# Reading a nanobody interface with Immunity protein 17

The starting design was a nanobody (VHH) modelled with all three CDR loops against a largely helical surface of Immunity protein 17 from Chryseobacterium. Every structure and outcome here was computed rather than measured, so real binding may differ.

Target sequence: MGIFEVIFQIIFTTLIGNNIYYLVRKIIGDKRSYKEIINSEKEDGWRYGTGMFVMFAFVIFLVKCTS

Starting nanobody: QVQLVETGGGLVQPGGSLRLSCTASGFFFTFRIMNWVRQAPGKGLEWLSGIFTYDGDSYYADSVKGRFTISRDNAKNTLYLQMNSLQPDDTAVYFCAKTNGNGYYDPGDIGGLDYWGQGTQVTVSS

Computed backbone of the complex, before any changes:
Amino acid sequence: MGIFEVIFQIIFTTLIGNNIYYLVRKIIGDKRSYKEIINSEKEDGWRYGTGMFVMFAFVIFLVKCTS
Amino acid sequence: QVQLVETGGGLVQPGGSLRLSCTASGFFFTFRIMNWVRQAPGKGLEWLSGIFTYDGDSYYADSVKGRFTISRDNAKNTLYLQMNSLQPDDTAVYFCAKTNGNGYYDPGDIGGLDYWGQGTQVTVSS
């Protein structure tokens, strides 16, 4: 995997993670704005981890749909 | 360690323009709210502008709205302030400052800024 593919993967994972994490926080009653949630340093790991989880689940889905 | 380094200050004539830069390190610049604040001689701190670096959404104090433009380049971890139509009362030390990462945000609240640069002097004089 080339360096550009790795950089793209990280950016795409973070974009997905930020938005899915935000939606989950809103569903469970978090009143903070998008900016506040993204600016939260202690939640950086959770947003990235959410993105990794979603990307991993999507890959598994694609494998099952093509087998 | 968080570091913020302002550059681009100097002497400019009234009506002139100047672009300040602030290079950041030691934190995830792309996911933060960054600010410009100034201090005129013998005066208190005045919040000027803030930007959410992730999407570029920007906020301005009424005193500079329309004349100053905040921007960023996430690839360079750099914050900018384009200052146009400068007047002698814009003379000040200009600081870049980071909004704290506690998960709450109050625009224009100087007390919510946890890390500051050394400042760069801007002087507007004929």

Residues are numbered sequentially along each chain, without an antibody scheme. The binder's Phe31, Phe52 and Tyr54 covered a mostly nonpolar patch around target Thr14, Leu15, Tyr34 and Ile38. Binder Arg32 and Lys98 faced an acidic region formed by target Glu41 and Asp44, while binder Asp57 paired with target Lys35. Each round was compared with the parent, meaning the best design so far.

## Round 1: Y105F

Y105F, in CDR3, ranked about level with the parent. Tyr105 had rested against target Glu36 and hydrogen-bonded to it through the binder backbone. Phenylalanine kept the bond but lost the packing, and binder Tyr104 lost contact with target Arg32. The hydroxyl appeared dispensable, but its removal brought no gain and was not kept.

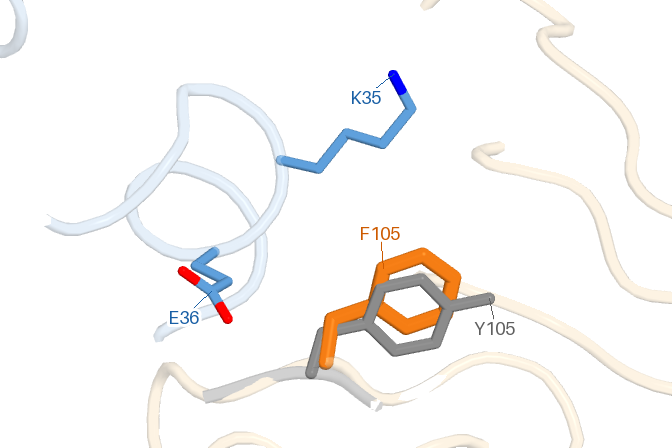
Y105F beside target Lys35 and Glu36, with the old side chain in gray, the new one in orange and target residues in blue. These views use one predicted model apiece and draw its polar contacts as dashes; the description keeps to bonds found in a majority of the models.

## Round 2: F52E

The CDR2 mutation F52E was predicted to impair binding and was dropped. Phe52 had lain against target Tyr34, Lys35 and Ile38, whereas the glutamate variant could not be placed reliably. Any attraction to the lysine probably failed to repay the cost of putting a charge where a nonpolar ring had been.

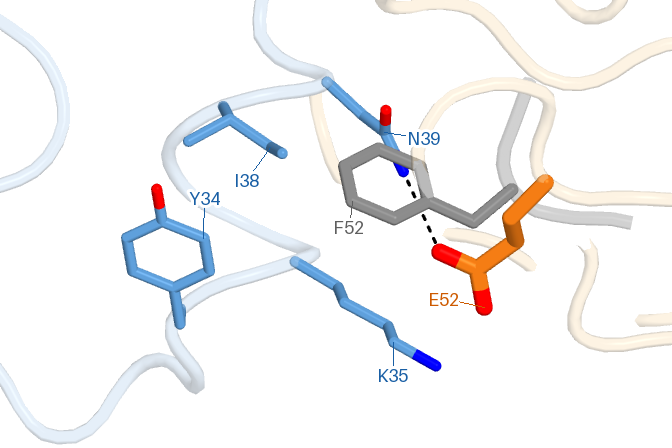
F52E with target Tyr34, Lys35, Ile38 and Asn39.

## Round 3: T99G

T99G, in CDR3, was computed to be neutral, so the parent stood. Thr99 had only grazed target Asn39, and glycine made no consistent contact. Elsewhere, binder Ile33 lost its hold on target Asn39, as did binder Phe52 on target Tyr34. In exchange, binder Phe28 reached target Ile10, and binder Tyr54 gained a hydrogen bond to target Tyr34 and packing against Ile38. These shifts may have cancelled out.

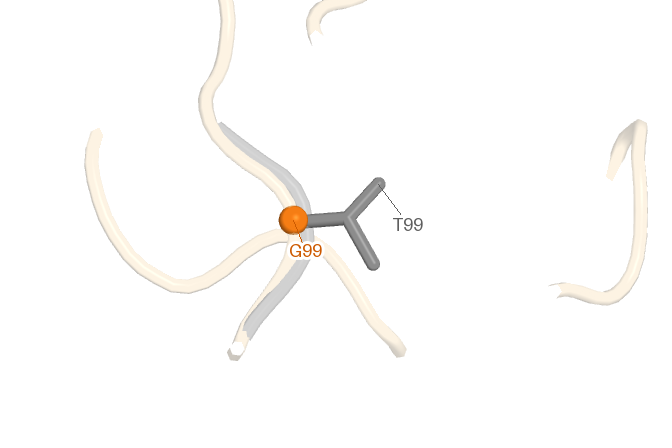
T99G, with the old binder laid onto the new pose and no target residue near enough to draw.

## Round 4: F31Y

Adding a hydroxyl in CDR1 with F31Y left the ranking essentially unchanged. Tyrosine covered target Thr14 and Ile38 just as phenylalanine had, which suggests that the shared ring was what mattered. The parent kept Phe31.

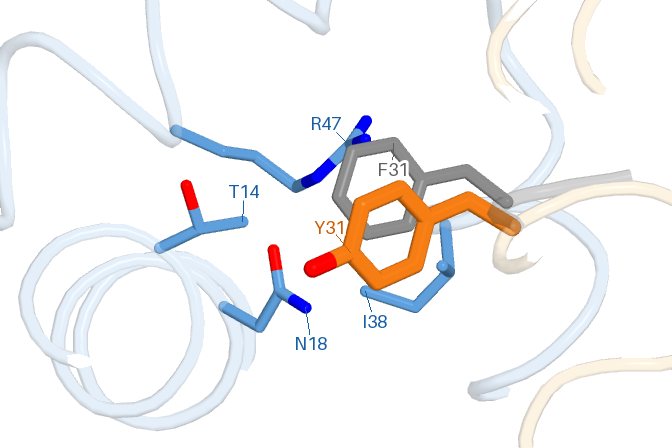
F31Y among target Thr14, Asn18, Ile38 and Arg47.

## Round 5: Y104D

Y104D, in CDR3, was neither superior nor inferior by the score and was not adopted. The tyrosine had leaned on the target's Arg32, while aspartate sat near the like charge of target Glu36. A new contact between binder Phe31 and target Ile11 may have offset that unpromising exchange.

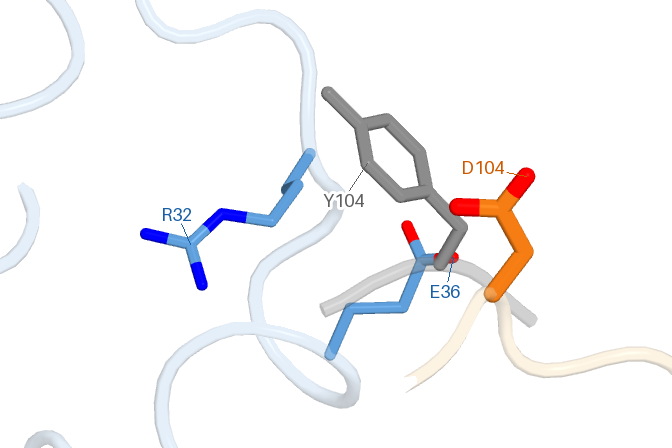
Y104D near target Arg32 and Glu36.

## Round 6: I33K

With I33K in CDR1, the design ranked worse, and isoleucine stayed. Ile33 had fitted against target Lys35 and Asn39, with its backbone hydrogen-bonded to the latter. No dependable pose emerged for lysine, plausibly because it replaced compact packing with a positive charge beside target Lys35.

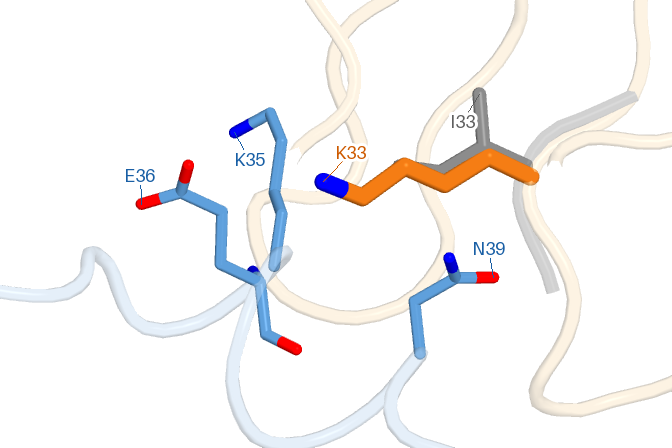
I33K laid onto the parent's pose, with target Lys35, Glu36 and Asn39.

## Round 7: R32I

R32I, in CDR1, was computed to be strongly unfavorable and was discarded. Despite lying near the positive target Arg47, the binder's Arg32 had formed salt bridges with target Glu41 and Asp44 and a hydrogen bond to the backbone of Ile38. An isoleucine side chain can supply none of these, which likely explains why the variant's placement became uncertain.

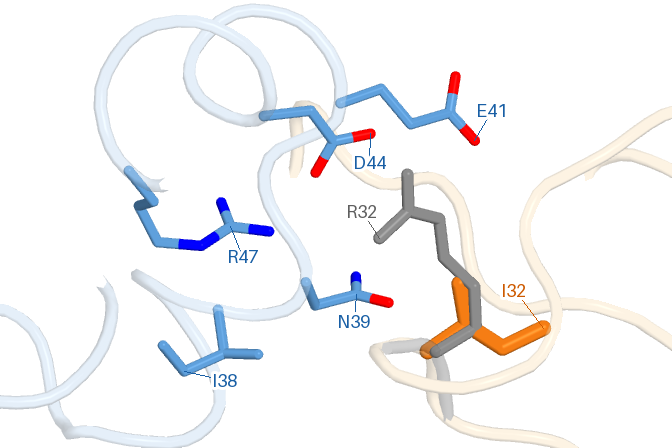
R32I laid onto the parent's pose, with target Ile38, Asn39, Glu41, Asp44 and Arg47.

## Round 8: K98N

K98N, at the base of CDR3, was inferior by the score and was not retained. Lys98 had made a salt bridge with target Glu41. The variant gave no trustworthy arrangement to inspect, but asparagine is shorter and uncharged, so loss of that pairing is the likely cause.

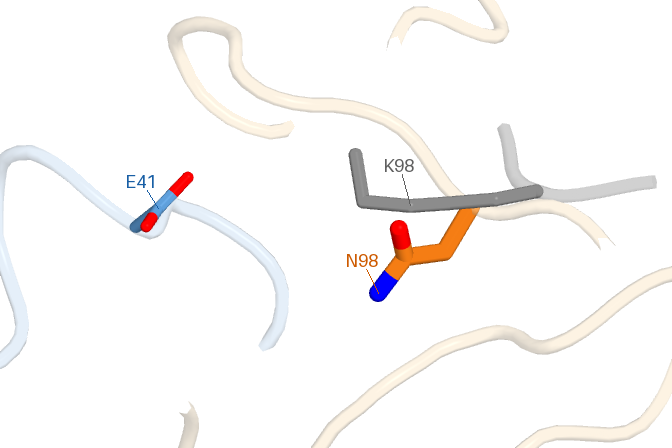
K98N and target Glu41.

## Round 9: G101H

Introducing a side chain into CDR3 with G101H ranked worse, leaving the parent in place. Gly101 had shared a backbone-to-backbone hydrogen bond with target Glu41, and the histidine variant had no well-defined pose. The ring may have obstructed that close approach, or the loop may have needed glycine's flexibility.

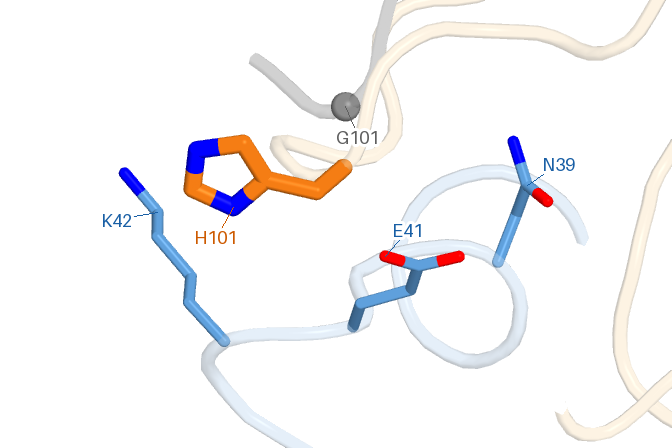
G101H alongside target Asn39, Glu41 and Lys42.

## Round 10: F31R

The CDR1 mutation F31R was predicted to impair binding severely and was set aside. Phe31 had covered target Thr14 and Ile38, but with arginine the complex could not be modelled with confidence. Since tyrosine was tolerated, this site seemed to suit an uncharged ring far more than a flexible, charged side chain.

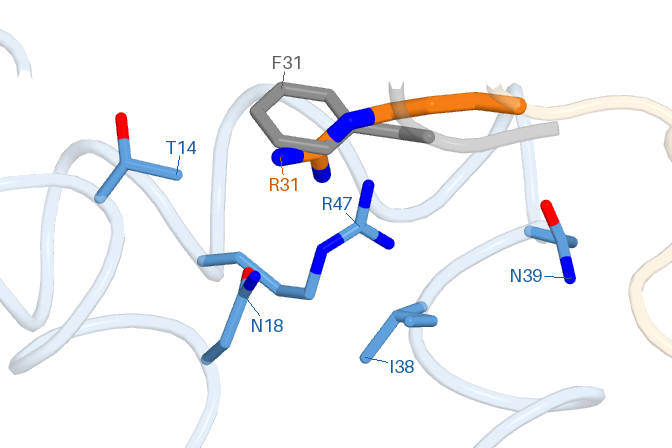
F31R with target Thr14, Asn18, Ile38, Asn39 and Arg47.

## Round 11: G101N

G101N was computed to be unfavorable, so CDR3 kept its glycine. Where the parent had bonded to the backbone of target Glu41, the variant's position was unresolved. Asparagine is smaller than histidine and accepts some glycine-like backbone angles, so the two results together suggest little tolerance for a side chain here.

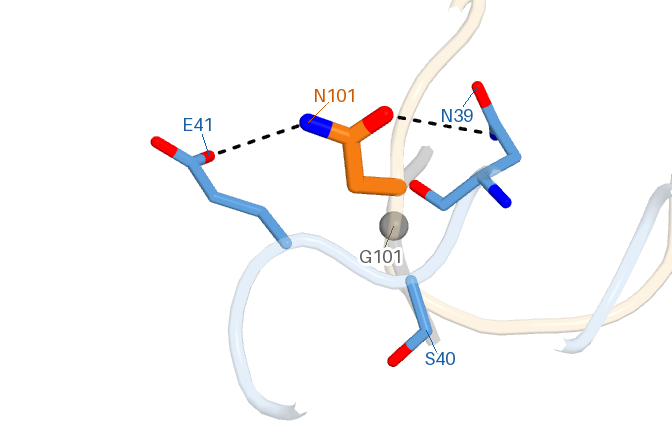
G101N beside target Asn39, Ser40 and Glu41.

## Round 12: N100H

N100H, in CDR3, roughly tied with the parent and was not carried forward. Histidine preserved the hydrogen bond to target Asn39, presumably because that bond used the binder's backbone. Binder Tyr59 lost its hydrogen bond to target Lys35 at no evident cost.

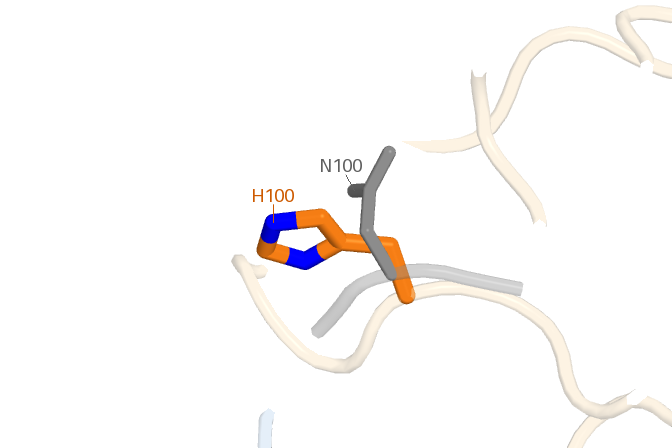
N100H, with no target residue close enough to be shown.

## Round 13: Y54P

By the score, Y54P in CDR2 was inferior, and the parent was retained. Tyr54 had lain across target Leu15 and Tyr34, while the proline variant found no convincing placement. Proline has little reach and restricts the backbone, so it may have both removed packing and distorted the loop.

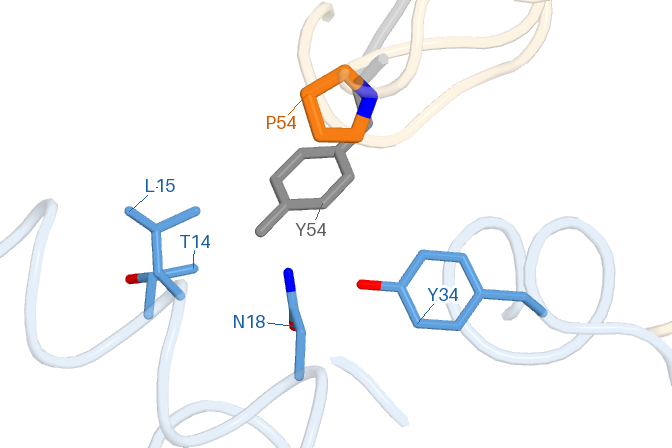
Y54P laid onto the parent's pose, with target Thr14, Leu15, Asn18 and Tyr34.

## Round 14: F28L

F28L, in CDR1, ranked better and became the new parent. Leucine sat against target Asp44, as phenylalanine had. A smaller aliphatic group may fit there more easily, but the contacts do not explain the gain.

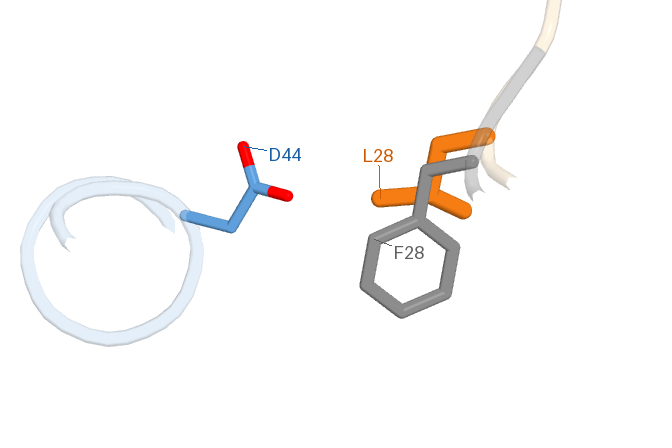
F28L next to target Asp44.

## Round 15: Y54L

Made on the F28L parent, Y54L in CDR2 was predicted to improve binding and was carried forward. Leucine stayed against target Tyr34 but gave up Leu15, and binder Phe31 now reached both target Leu15 and Ile11. Around target Lys35, binder Asp57 gained packing while binder Ile33 and Tyr105 lost it. Unlike proline, leucine may have preserved the loop's shape while letting Phe31 settle more fully onto the helix.

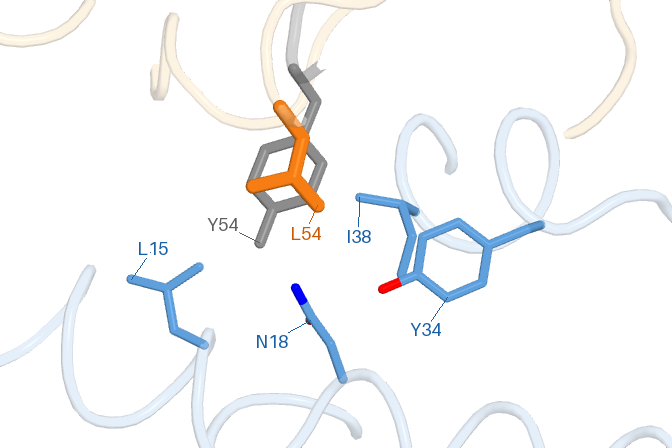
Y54L among target Leu15, Asn18, Tyr34 and Ile38.

## Round 16: T30I

T30I, in CDR1, was computed to be favorable and joined F28L and Y54L in the parent. Thr30 had only brushed target Ile11, whereas isoleucine packed against it. Replacing a hydroxyl with a larger hydrocarbon group probably suited this nonpolar neighbor. Binder Ile33 also regained its packing against target Lys35, while binder Asp57 lost its own but kept the salt bridge.

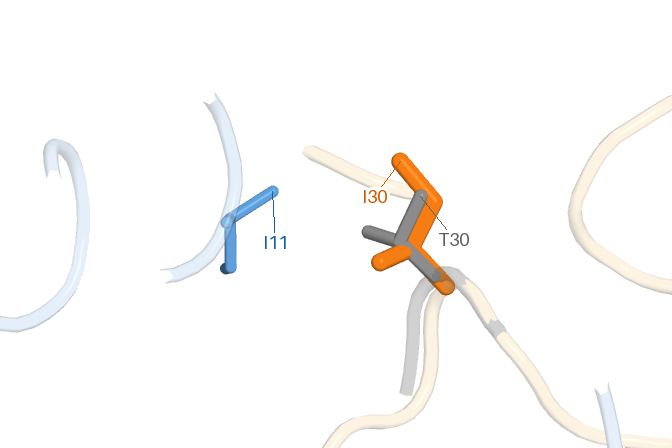
T30I and target Ile11.

## Round 17: R32Y

R32Y, in CDR1, ranked far worse than the updated parent and was rejected. Binder Arg32 had still bridged target Glu41 and Asp44, lying against the former and bonding to the backbone of Ile38. The tyrosine variant had no reliable pose. Taken with R32I, this suggests that neither bulk nor a hydroxyl could replace arginine's charged group.

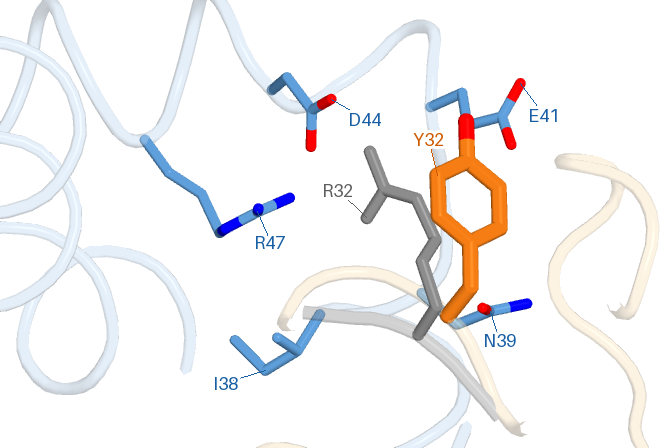
R32Y laid onto the parent's pose, with target Ile38, Asn39, Glu41, Asp44 and Arg47.

## The resulting design and what the target wants

The best design carried F28L, T30I and Y54L. It ranked far better than the start, although its predicted interface was only moderately confident.

Final nanobody: QVQLVETGGGLVQPGGSLRLSCTASGFLFIFRIMNWVRQAPGKGLEWLSGIFTLDGDSYYADSVKGRFTISRDNAKNTLYLQMNSLQPDDTAVYFCAKTNGNGYYDPGDIGGLDYWGQGTQVTVSS

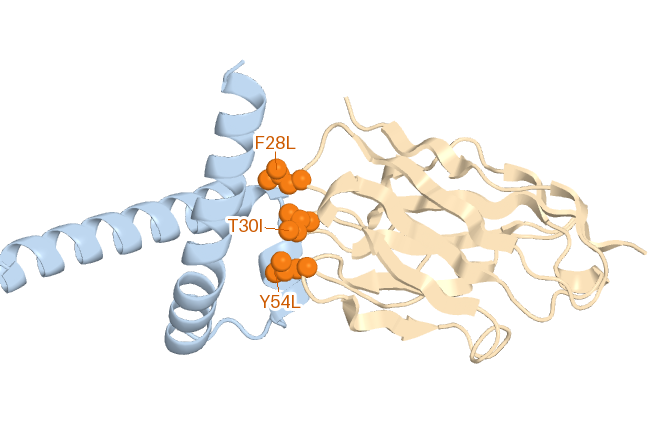
The whole final complex, with the target in pale blue, the binder in pale orange and side chains that differ from the start as orange spheres.

The predictions favor positive charge facing target Glu41 and Asp44, supplied above all by binder Arg32 and supported by Lys98. They also favor nonpolar cover over target Ile11, Thr14, Leu15, Tyr34 and Ile38, with isoleucine at binder position 30 and aromatic rings at 31 and 52, while binder Ile33 fits against target Lys35 and Asn39. Leucine was preferred to the original aromatics at binder positions 28 and 54, perhaps indirectly, since neither was among the final design's main contacts.

In CDR3, backbone hydrogen bonds from positions 100, 101 and 105 reach target Asn39, Glu41 and Glu36, respectively. Glycine is favored at 101, whereas 100, 104 and 105 each tolerated the substitution tried. The predictions argue against putting charge at binder positions 31, 33 or 52, removing it from 32 or 98, placing proline at 54, or adding a side chain at 101.